Side-chain swaps in an antibody Fv against a Planctomycetales transport-associated protein

The target was a transport-associated protein from Planctomycetales, or possibly one domain of it: MQTLEVTLEERIGVAADDNPYLNGQAISLDNTSQRVVVRGVVTSYYEKQMAQETLLRIDGVESVENHLEVMRRRAR

The starting Fv, with its heavy chain (HC) and light chain (LC) each numbered sequentially, was: VH: EVQLVESGGGLVKPGGSLKLSCAASGFTFEDYFMSWVRQTPEKRLEWVAMIEDIDDQPYYPDSVKGRFTISRDNAKNTLYLQMSSLRSEDTAMYYCARDLTPLYFQYWGQGTLVTVSA VL: DIQMTQSPASQSASLGESVTITCLASQTIYQFLAWYQQKPGKSPQLLIYAASNLIDGVPSRFSGSGSGTKFSFKISSLQAEDFVSYYCQQAFTKTATFGGGTKLEIK

Computed backbone of the complex, before any changes:
């Protein structure tokens, strides 16, 4: 009946360790267990989008609240 | 409806320069990553540039890095590709594309032909 | 750069048959794979993104599957308009790369 009880959190943890777009970012499930919140710093809007797309591909993740901040090197 | 119209292609000698334009309409241009993708006479598809929606950060493969510059003018709804130091292997149909998410090329223009020959 | 090996390069088939096209990536691209259709004289058209997600309006006879390094694209019940070219493309790294293409010809 219930077969994957800690697996969403574990799948997210494994994905975060294995995928370069999630490595080093703070990822949490909210109280509903199907919404994922990601926080941290990236250096481009490309990286911010790729983190979100990676999380959305994890089985059981229905939505992502993306709080990654883009901090760029200074441009002239 | 989304429309992308490329222009600026033509015949150029090796070492030459050419600037391509892509006129966009039917969507909020500044909200999208945009790309250039080319197709060689052998029908191989090659991505050649992408530009971000917010900060205009460009991305290139090594084959064109340093020779091609992607840019956008959001006030004119226009994407550009400045090509320099052109080589015969740059001969291709050049397509403008609007990305669904980075590097998924959802909408394409009709293309503009660039021929590089002596 | 990630190399995409697409096979077969060409395939003959009859109306109503099914065909499968394969792409192999030189390293894992997770599910970050696209499939395109290109009709003669036209630009490519995105059919499938993220390995298996059909773009709105694409007929359900088209499907994609796979993850990691091996991906499949299947057309069930071939229609006359399906005898054109198809390409895979990885979207995992910021240096997108395409497979070599498959030309599907009517027998």
């Amino acid at each position: 009946m219930q077969t994957l009880e800690v697996t969403l959190e574990e799948r997210i943890g494994v994905a975060a360790d294995d995928n370069p777009y999630l490595n080093g970012q703070a990822i949490s499930l909210d109280n509903t267990s199907q919404r994922v919140v990601v926080r941290g710093v990236v250096t481009s809007y490309y990286e911010k989008q790729m983190a979100q797309e990676t999380l959305l591909r994890i089985d059981g993740v229905e939505s992502v609240e993306n709080h990654l901040e883009v901090m760029r090197r200074r441009a002239r | 409806e989304v429309q992308l119209v490329e222009s600026g292609g033509g015949l150029v000698k090796p070492g030459g320069s050419l600037k391509l334009s892509c006129a966009a309409s039917g969507f909020t241009f500044e909200d999208y990553f945009m790309s250039w993708v080319r197709q060689t006479p052998e029908k191989r598809l090659e991505w050649v540039a992408m530009i971000e929606d917010i900060d205009d950060q460009p991305y290139y493969p090594d084959s064109v890095k340093g020779r091609f510059t992607i840019s956008r003018d959001n006030a004119k709804n226009t994407l550009y590709l400045q090509m320099s130091s052109l080589r015969s292997e740059d001969t291709a149909m050049y397509y403008c594309a609007r990305d669904l998410t980075p590097l998924y090329f959802q909408y394409w223009g009709q293309g503009t032909l660039v021929t590089v020959s002596a | 750069d990630i190399q995409m090996t697409q096979s077969p390069a060409s395939q003959s088939a009859s109306l109503g048959e099914s065909v499968t096209i394969t792409c192999l990536a030189s390293q894992t691209i997770y599910q970050f794979l696209a499939w395109y259709q290109q009709k003669p004289g036209k630009s490519p058209q995105l059919l499938i993104y993220a390995a298996s997600n059909l773009i709105d309006g694409v007929p359900s006879r088209f499907s994609g599957s796979g993850s990691g390094t091996k991906f499949s694209f299947k057309i069930s019940s071939l229609q006359a308009e399906d005898f054109v070219s198809y390409y895979c493309q990885q979207a995992f790294t910021k240096t997108a790369t395409f497979g070599g293409g498959t030309k599907l010809e009517i027998k």

All structures and all statements about binding here come from computation, not from experiment.

Design 1 combined HC E52S+Y59H in CDR-H2. E52 had hydrogen-bonded to the backbone of target Y45 and Y46 and rested against Y45, while HC Y59 lay against Y46. The design ranked far lower than the starting Fv, which remained the template. No reliable binding pose emerged. Serine was probably too short to reach that backbone, and histidine offered a smaller ring, but the two effects could not be separated.

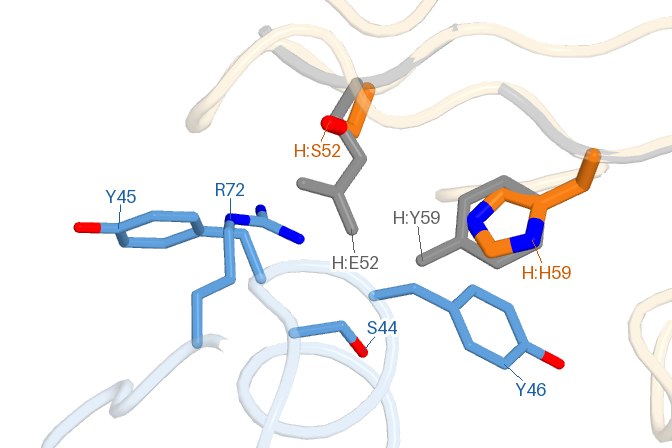
HC E52S+Y59H laid onto the earlier pose near target S44, Y45, Y46 and R72, with old side chains gray, new ones orange and target residues blue. Each close-up shows one of several predicted models, with close polar atoms joined by dashes; some don't hold up in repeat predictions, and the text doesn't count them.

Design 2 made the swap LC F32Y in CDR-L1, where the phenylalanine had packed against target M50 and T54. It came out ahead in the prediction and became the template. The tyrosine hydrogen-bonded to target N19 and T54 and lay against Y21 and M50. Elsewhere, HC F33 reached target Q49 and LC A50 reached R57, while HC T101 eased away from E53 and LC K94 lost a backbone hydrogen bond to Y46. The added hydroxyl likely helped by bridging a target loop and helix while the ring kept its nonpolar contact.

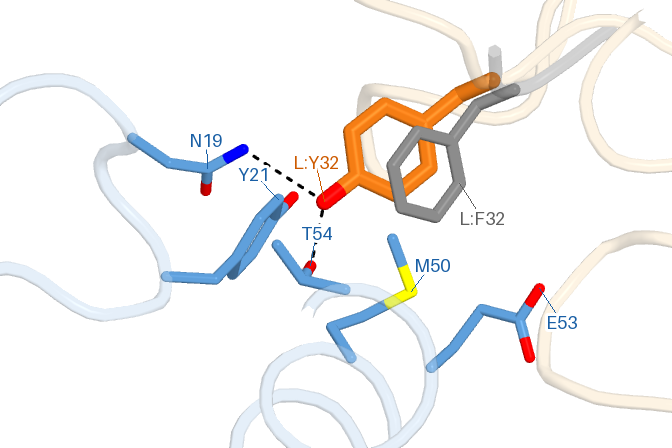
LC F32Y with target N19, Y21, M50, E53 and T54.

Design 3 introduced HC I54P, replacing a CDR-H2 isoleucine that leaned on target Y45. It ranked far lower and was set aside. The proline made no consistent contact with the target, and HC Q57 lost its hydrogen bond to target R72. Besides removing a branched hydrophobic side chain, proline restricts the backbone and may have reshaped the loop.

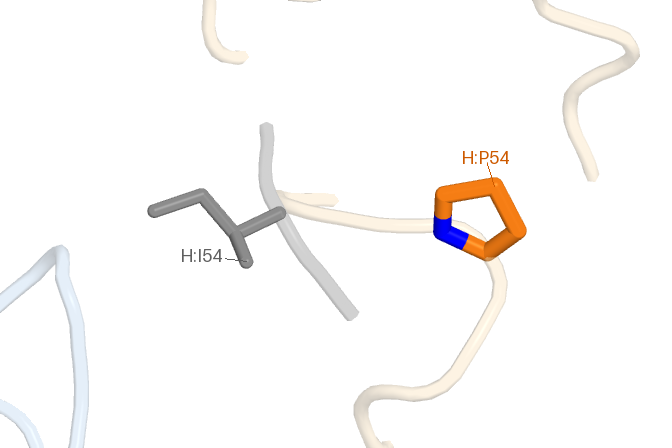
HC I54P with the old binder laid onto the new pose, where no target residue is close enough to be drawn.

Design 4 paired LC F92L+K94R in CDR-L3. F92 had covered target P20 and Y21, with a backbone hydrogen bond to Y21, and K94 had lain along target Y46. The pair came out far behind the template and was dropped. The complex could not be modelled with confidence. Loss of the ring or the bulkier charged group of arginine could each have been responsible.

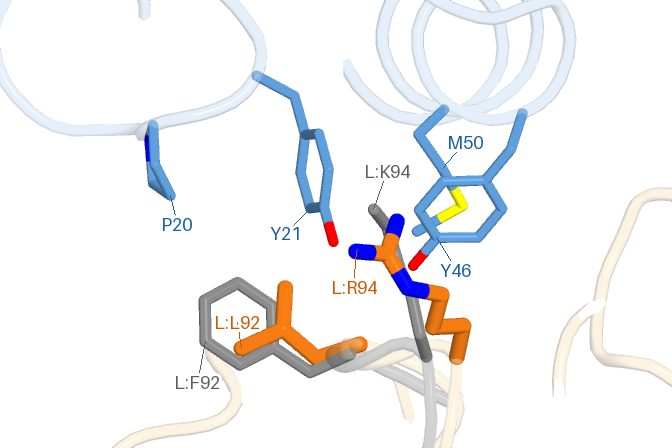
LC F92L+K94R laid onto the earlier pose near target P20, Y21, Y46 and M50.

Design 5 joined HC T101F+LC N53Y, in CDR-H3 and CDR-L2. The threonine had only grazed target E53, and the asparagine had only grazed target R57. This design ranked higher, and both swaps entered the template. F101 now packed against E53 and Y53 against R57. The larger rings plausibly filled gaps beside these long helix side chains, whose aliphatic stems offer packing surface, although neither swap could be credited alone.

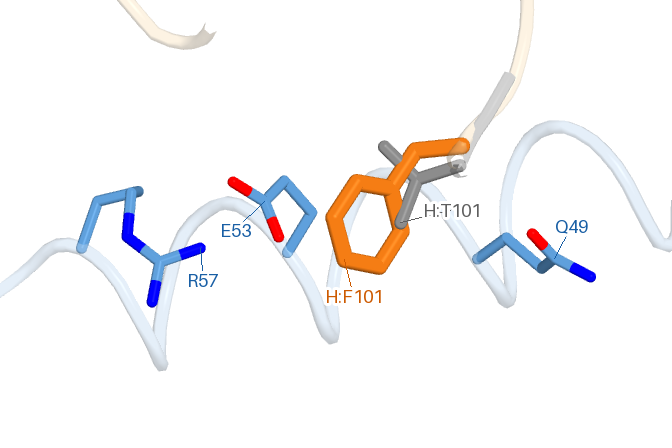
HC T101F with target Q49, E53 and R57.

Design 6 carried LC Y30G. This CDR-L1 tyrosine had hydrogen-bonded to the backbone of target D18 and rested on P20. The prediction put the design far behind, so Y30 stayed. No dependable pose was found. Glycine removed the whole side chain and may also have loosened the loop that holds LC Y32.

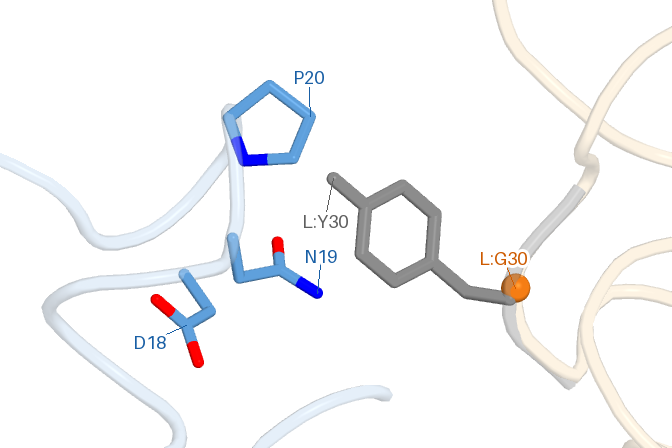
LC Y30G with target D18, N19 and P20.

Design 7 applied LC Y32F, a return to the original residue. The tyrosine had been bonded to target N19 and T54 and packed against Y21 and M50. The design ranked far lower, and the template kept Y32. Phenylalanine touched M50 and T54 but made neither hydrogen bond, and HC F33 lost contact with target Q49. Together with design 2, this pointed to the hydroxyl as the source of the advantage.

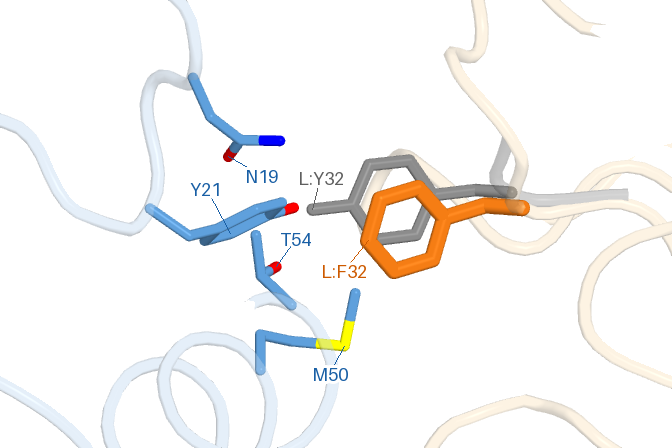
LC Y32F with target N19, Y21, M50 and T54.

Design 8 tested LC F92L alone, removing the ring that sat on target P20 and Y21. It came out behind in the prediction and was not kept. The leucine made backbone hydrogen bonds to target Y21 and Y46 but no longer packed on P20 or Y21. A flat aromatic face apparently suited the proline and tyrosine better than a branched aliphatic group.

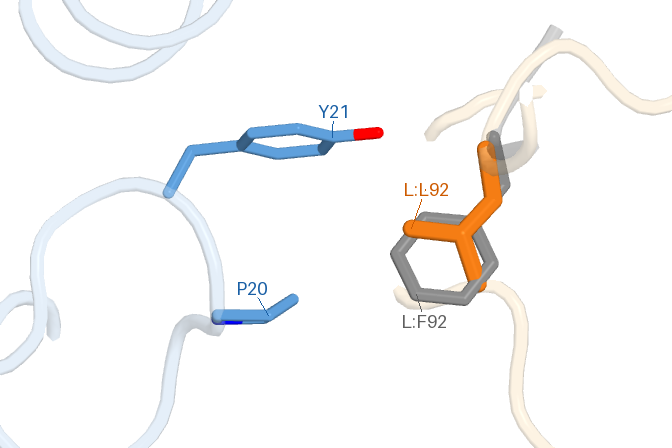
LC F92L with target P20 and Y21.

Design 9 combined HC D53A+LC Y53E. The CDR-H2 aspartate had made only glancing contact with target Y45 and Q49, and the LC tyrosine had packed against target R57. The design ranked about level with the template, which was retained. The alanine just brushed Y45, while the glutamate lay against R57 and formed a salt bridge with it. Charge pairing may have substituted for ring packing, though opposing effects of the two swaps could not be excluded.

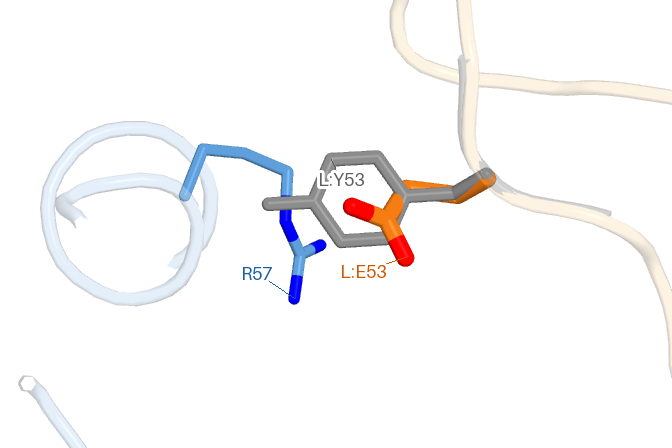
LC Y53E with target R57.

Design 10 made the swaps HC D53N+LC Y30S. D53 had sat at the fringe of target Y45 and Q49, whereas Y30 had engaged the backbone of target D18 and the ring of P20. It ranked lower, and neither swap was carried forward. Neither new residue held a steady target contact, and LC F92 stopped packing against target Y21. Serine's short reach was the likelier cause, given design 6, but it was not isolated.

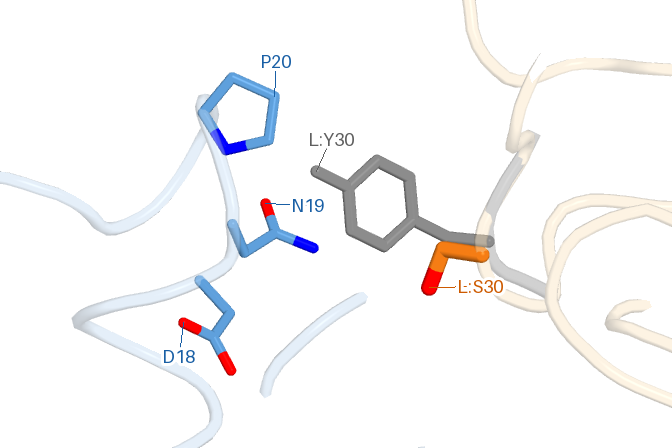
LC Y30S with target D18, N19 and P20.

Design 11 introduced LC K94F, where the lysine had lain along target Y46. The design came out behind, leaving the template unchanged. The phenylalanine still packed on Y46 and added a backbone hydrogen bond to it, and LC Y49 bonded to target R57, but LC Y32 lost contact with target Y21. That loss may have mattered, although the contacts did not clearly explain the result.

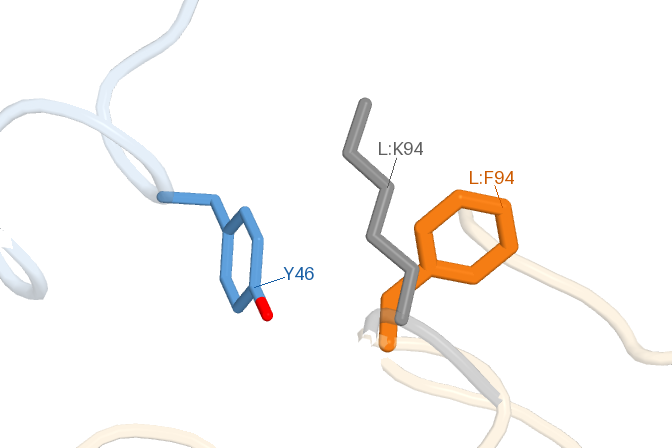
LC K94F with target Y46.

Design 12 placed LC T93F in CDR-L3, at a threonine that scarcely met target Y21 and Y46. It ranked lower and was discarded. The backbone of F93 hydrogen-bonded to both tyrosines, and LC K94 regained its backbone bond to Y46, while LC F92 lost its bond to Y21. The new ring found no packing partner, so it seemed to rearrange the loop without adding useful surface.

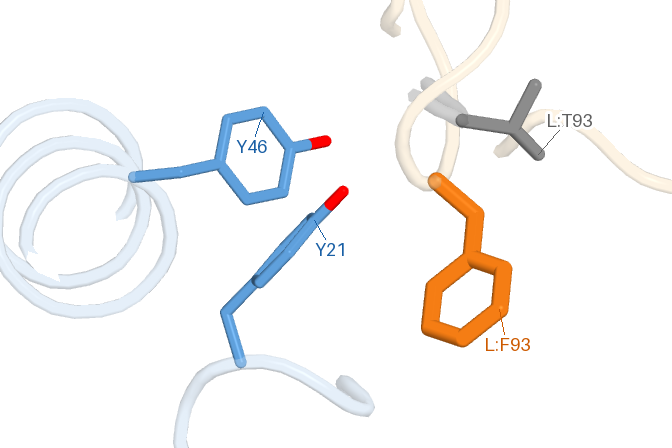
LC T93F with target Y21 and Y46.

Design 13 carried HC M50Y, at a CDR-H2 methionine that packed against target Y46. It fell far behind in the prediction, and M50 stayed in the HC. The variant had no trustworthy pose. Target Y46 was already surrounded by HC F33, Y59 and P102, so a rigid ring probably crowded a space that flexible methionine could fit.

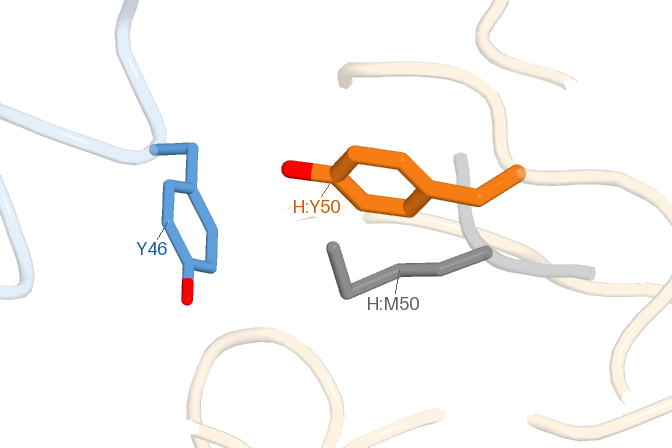
HC M50Y with target Y46.

Design 14 paired HC F101N+LC T93F. F101 had rested on target E53, and T93 had been only marginally in touch with target Y21 and Y46. The pair ranked far lower and was not adopted. Its placement on the target was uncertain. Because T93F alone had cost less, losing the HC ring probably added to the decline.

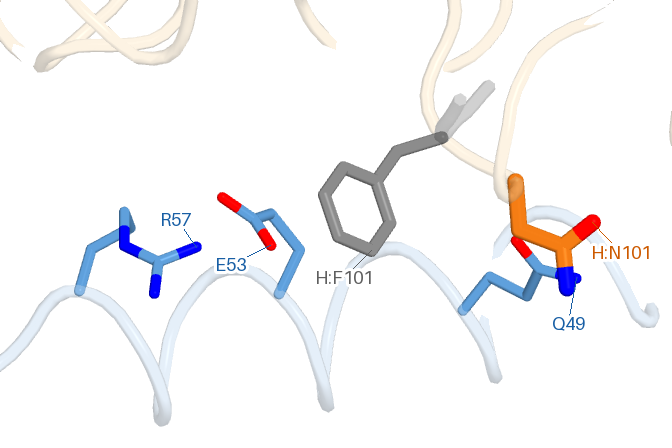
HC F101N laid onto the earlier pose near target Q49, E53 and R57.

Design 15 combined HC I54P+LC Y30M, replacing the isoleucine on target Y45 and the tyrosine on target D18 and P20. It came out far behind, and the template stood. Again no convincing pose was obtained. Methionine lacks the tyrosine's hydroxyl, but I54P alone had already produced a large drop, so little could be concluded about Y30M.

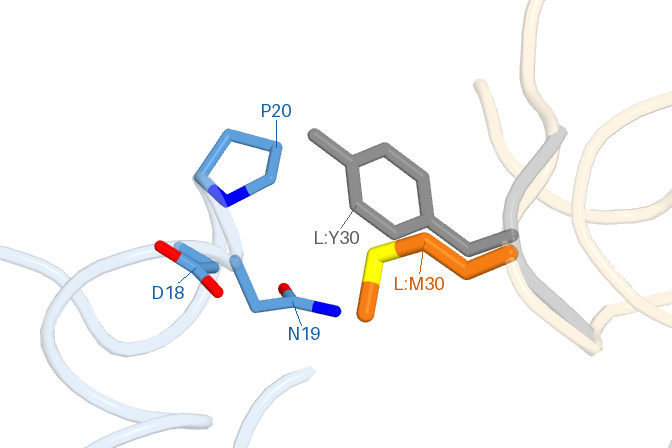
LC Y30M laid onto the earlier pose near target D18, N19 and P20.

Design 16 made the swap HC F33N in CDR-H1, where the ring had packed against target Y45, Y46 and Q49. The design ranked far lower and was set aside. It could not be placed reliably on the target. A small polar amide was presumably a poor substitute for an aromatic face beside the two tyrosines.

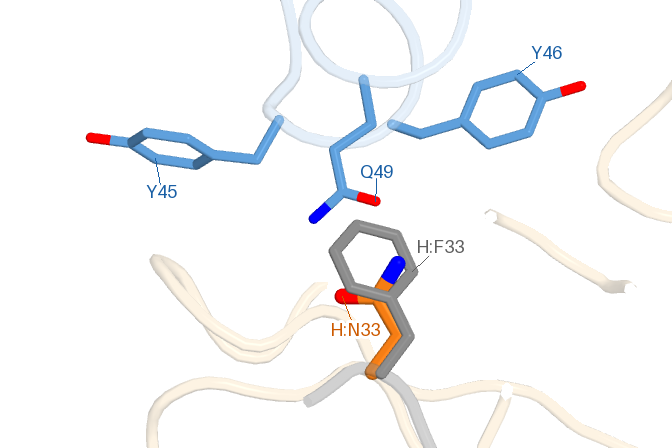
HC F33N laid onto the earlier pose near target Y45, Y46 and Q49.

Design 17 introduced LC Q31F in CDR-L1, at a glutamine that only skimmed target T54 and R57. It came out ahead in the prediction and became the template. The phenylalanine packed against both residues. Its ring likely covered the threonine methyl group and the arginine side chain, extending the contact along the helix next to LC Y32.

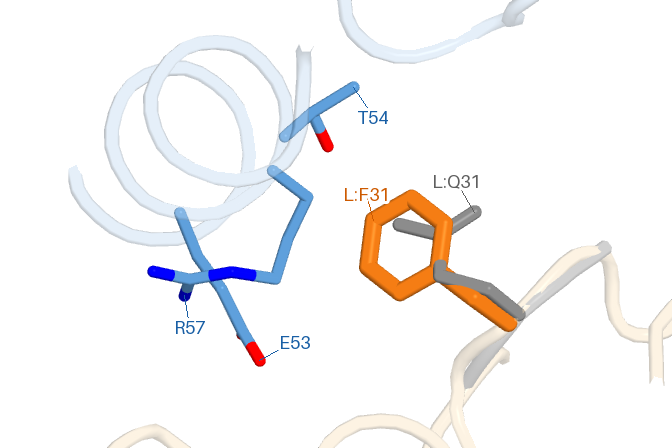
LC Q31F with target E53, T54 and R57.

Design 18 joined HC Q57D+LC T93F. The CDR-H2 glutamine had hydrogen-bonded to and lain against target R72, while T93 had lightly touched target Y21 and Y46. The design ranked far lower, and both swaps were dropped. The aspartate formed a salt bridge with R72, F93 remained peripheral, and HC E52 lost its hydrogen bond to the backbone of target Y45. Another acid near HC E52 and D55 may have disturbed the loop, adding to the cost seen for T93F alone.

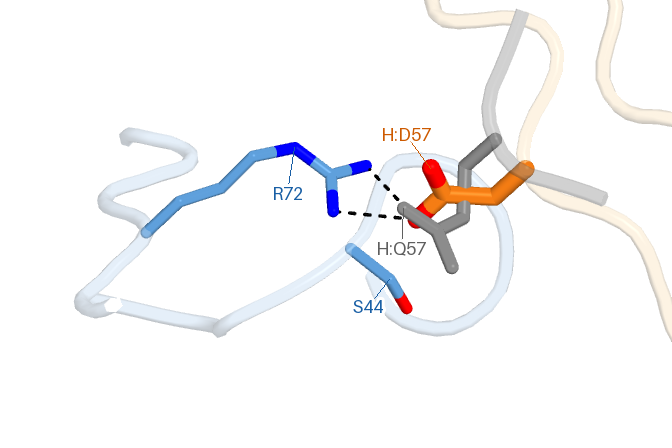
HC Q57D with target S44 and R72.

The best design overall was design 17, which carried HC T101F and LC Q31F+F32Y+N53Y. It ranked far higher than the starting Fv, and its predicted interface was moderately confident.

Its sequence was: VH: EVQLVESGGGLVKPGGSLKLSCAASGFTFEDYFMSWVRQTPEKRLEWVAMIEDIDDQPYYPDSVKGRFTISRDNAKNTLYLQMSSLRSEDTAMYYCARDLFPLYFQYWGQGTLVTVSA VL: DIQMTQSPASQSASLGESVTITCLASQTIYFYLAWYQQKPGKSPQLLIYAASYLIDGVPSRFSGSGSGTKFSFKISSLQAEDFVSYYCQQAFTKTATFGGGTKLEIK

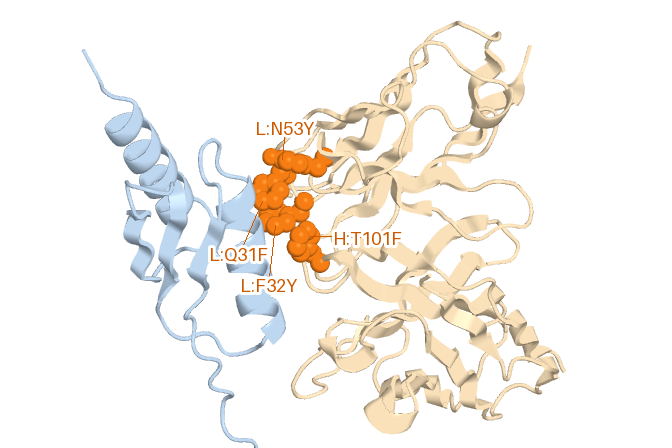
The whole final complex, with the target pale blue, the binder pale orange and side chains that differ from the start shown as orange spheres.

Taken together, the predictions favored close hydrophobic packing around target Y45 and Y46, with an aromatic ring at HC 33, flexible methionine at HC 50 and isoleucine at HC 54. HC Y59, HC P102 and LC K94 completed that enclosure. HC E52 bonded to the target backbone there and joined HC D55 and Q57 in engaging target R72. The target's D18 to Y21 stretch was best served by LC Y30, LC F92 and especially LC Y32, whose hydroxyl linked target N19 to T54. Along the helix bearing target E53, T54 and R57, the predictions favored rings at LC 31 and probably HC 101, while LC 53 appeared to accept tyrosine or glutamate.

The predictions disfavored shrinking the established aromatic contacts, placing proline at HC 54, and forcing rings into HC 50, LC 93 or LC 94. New salt bridges or backbone hydrogen bonds were not enough to lift a design. The favored swaps instead added a well-placed hydroxyl or filled out loose contacts along the helix while preserving the existing packing.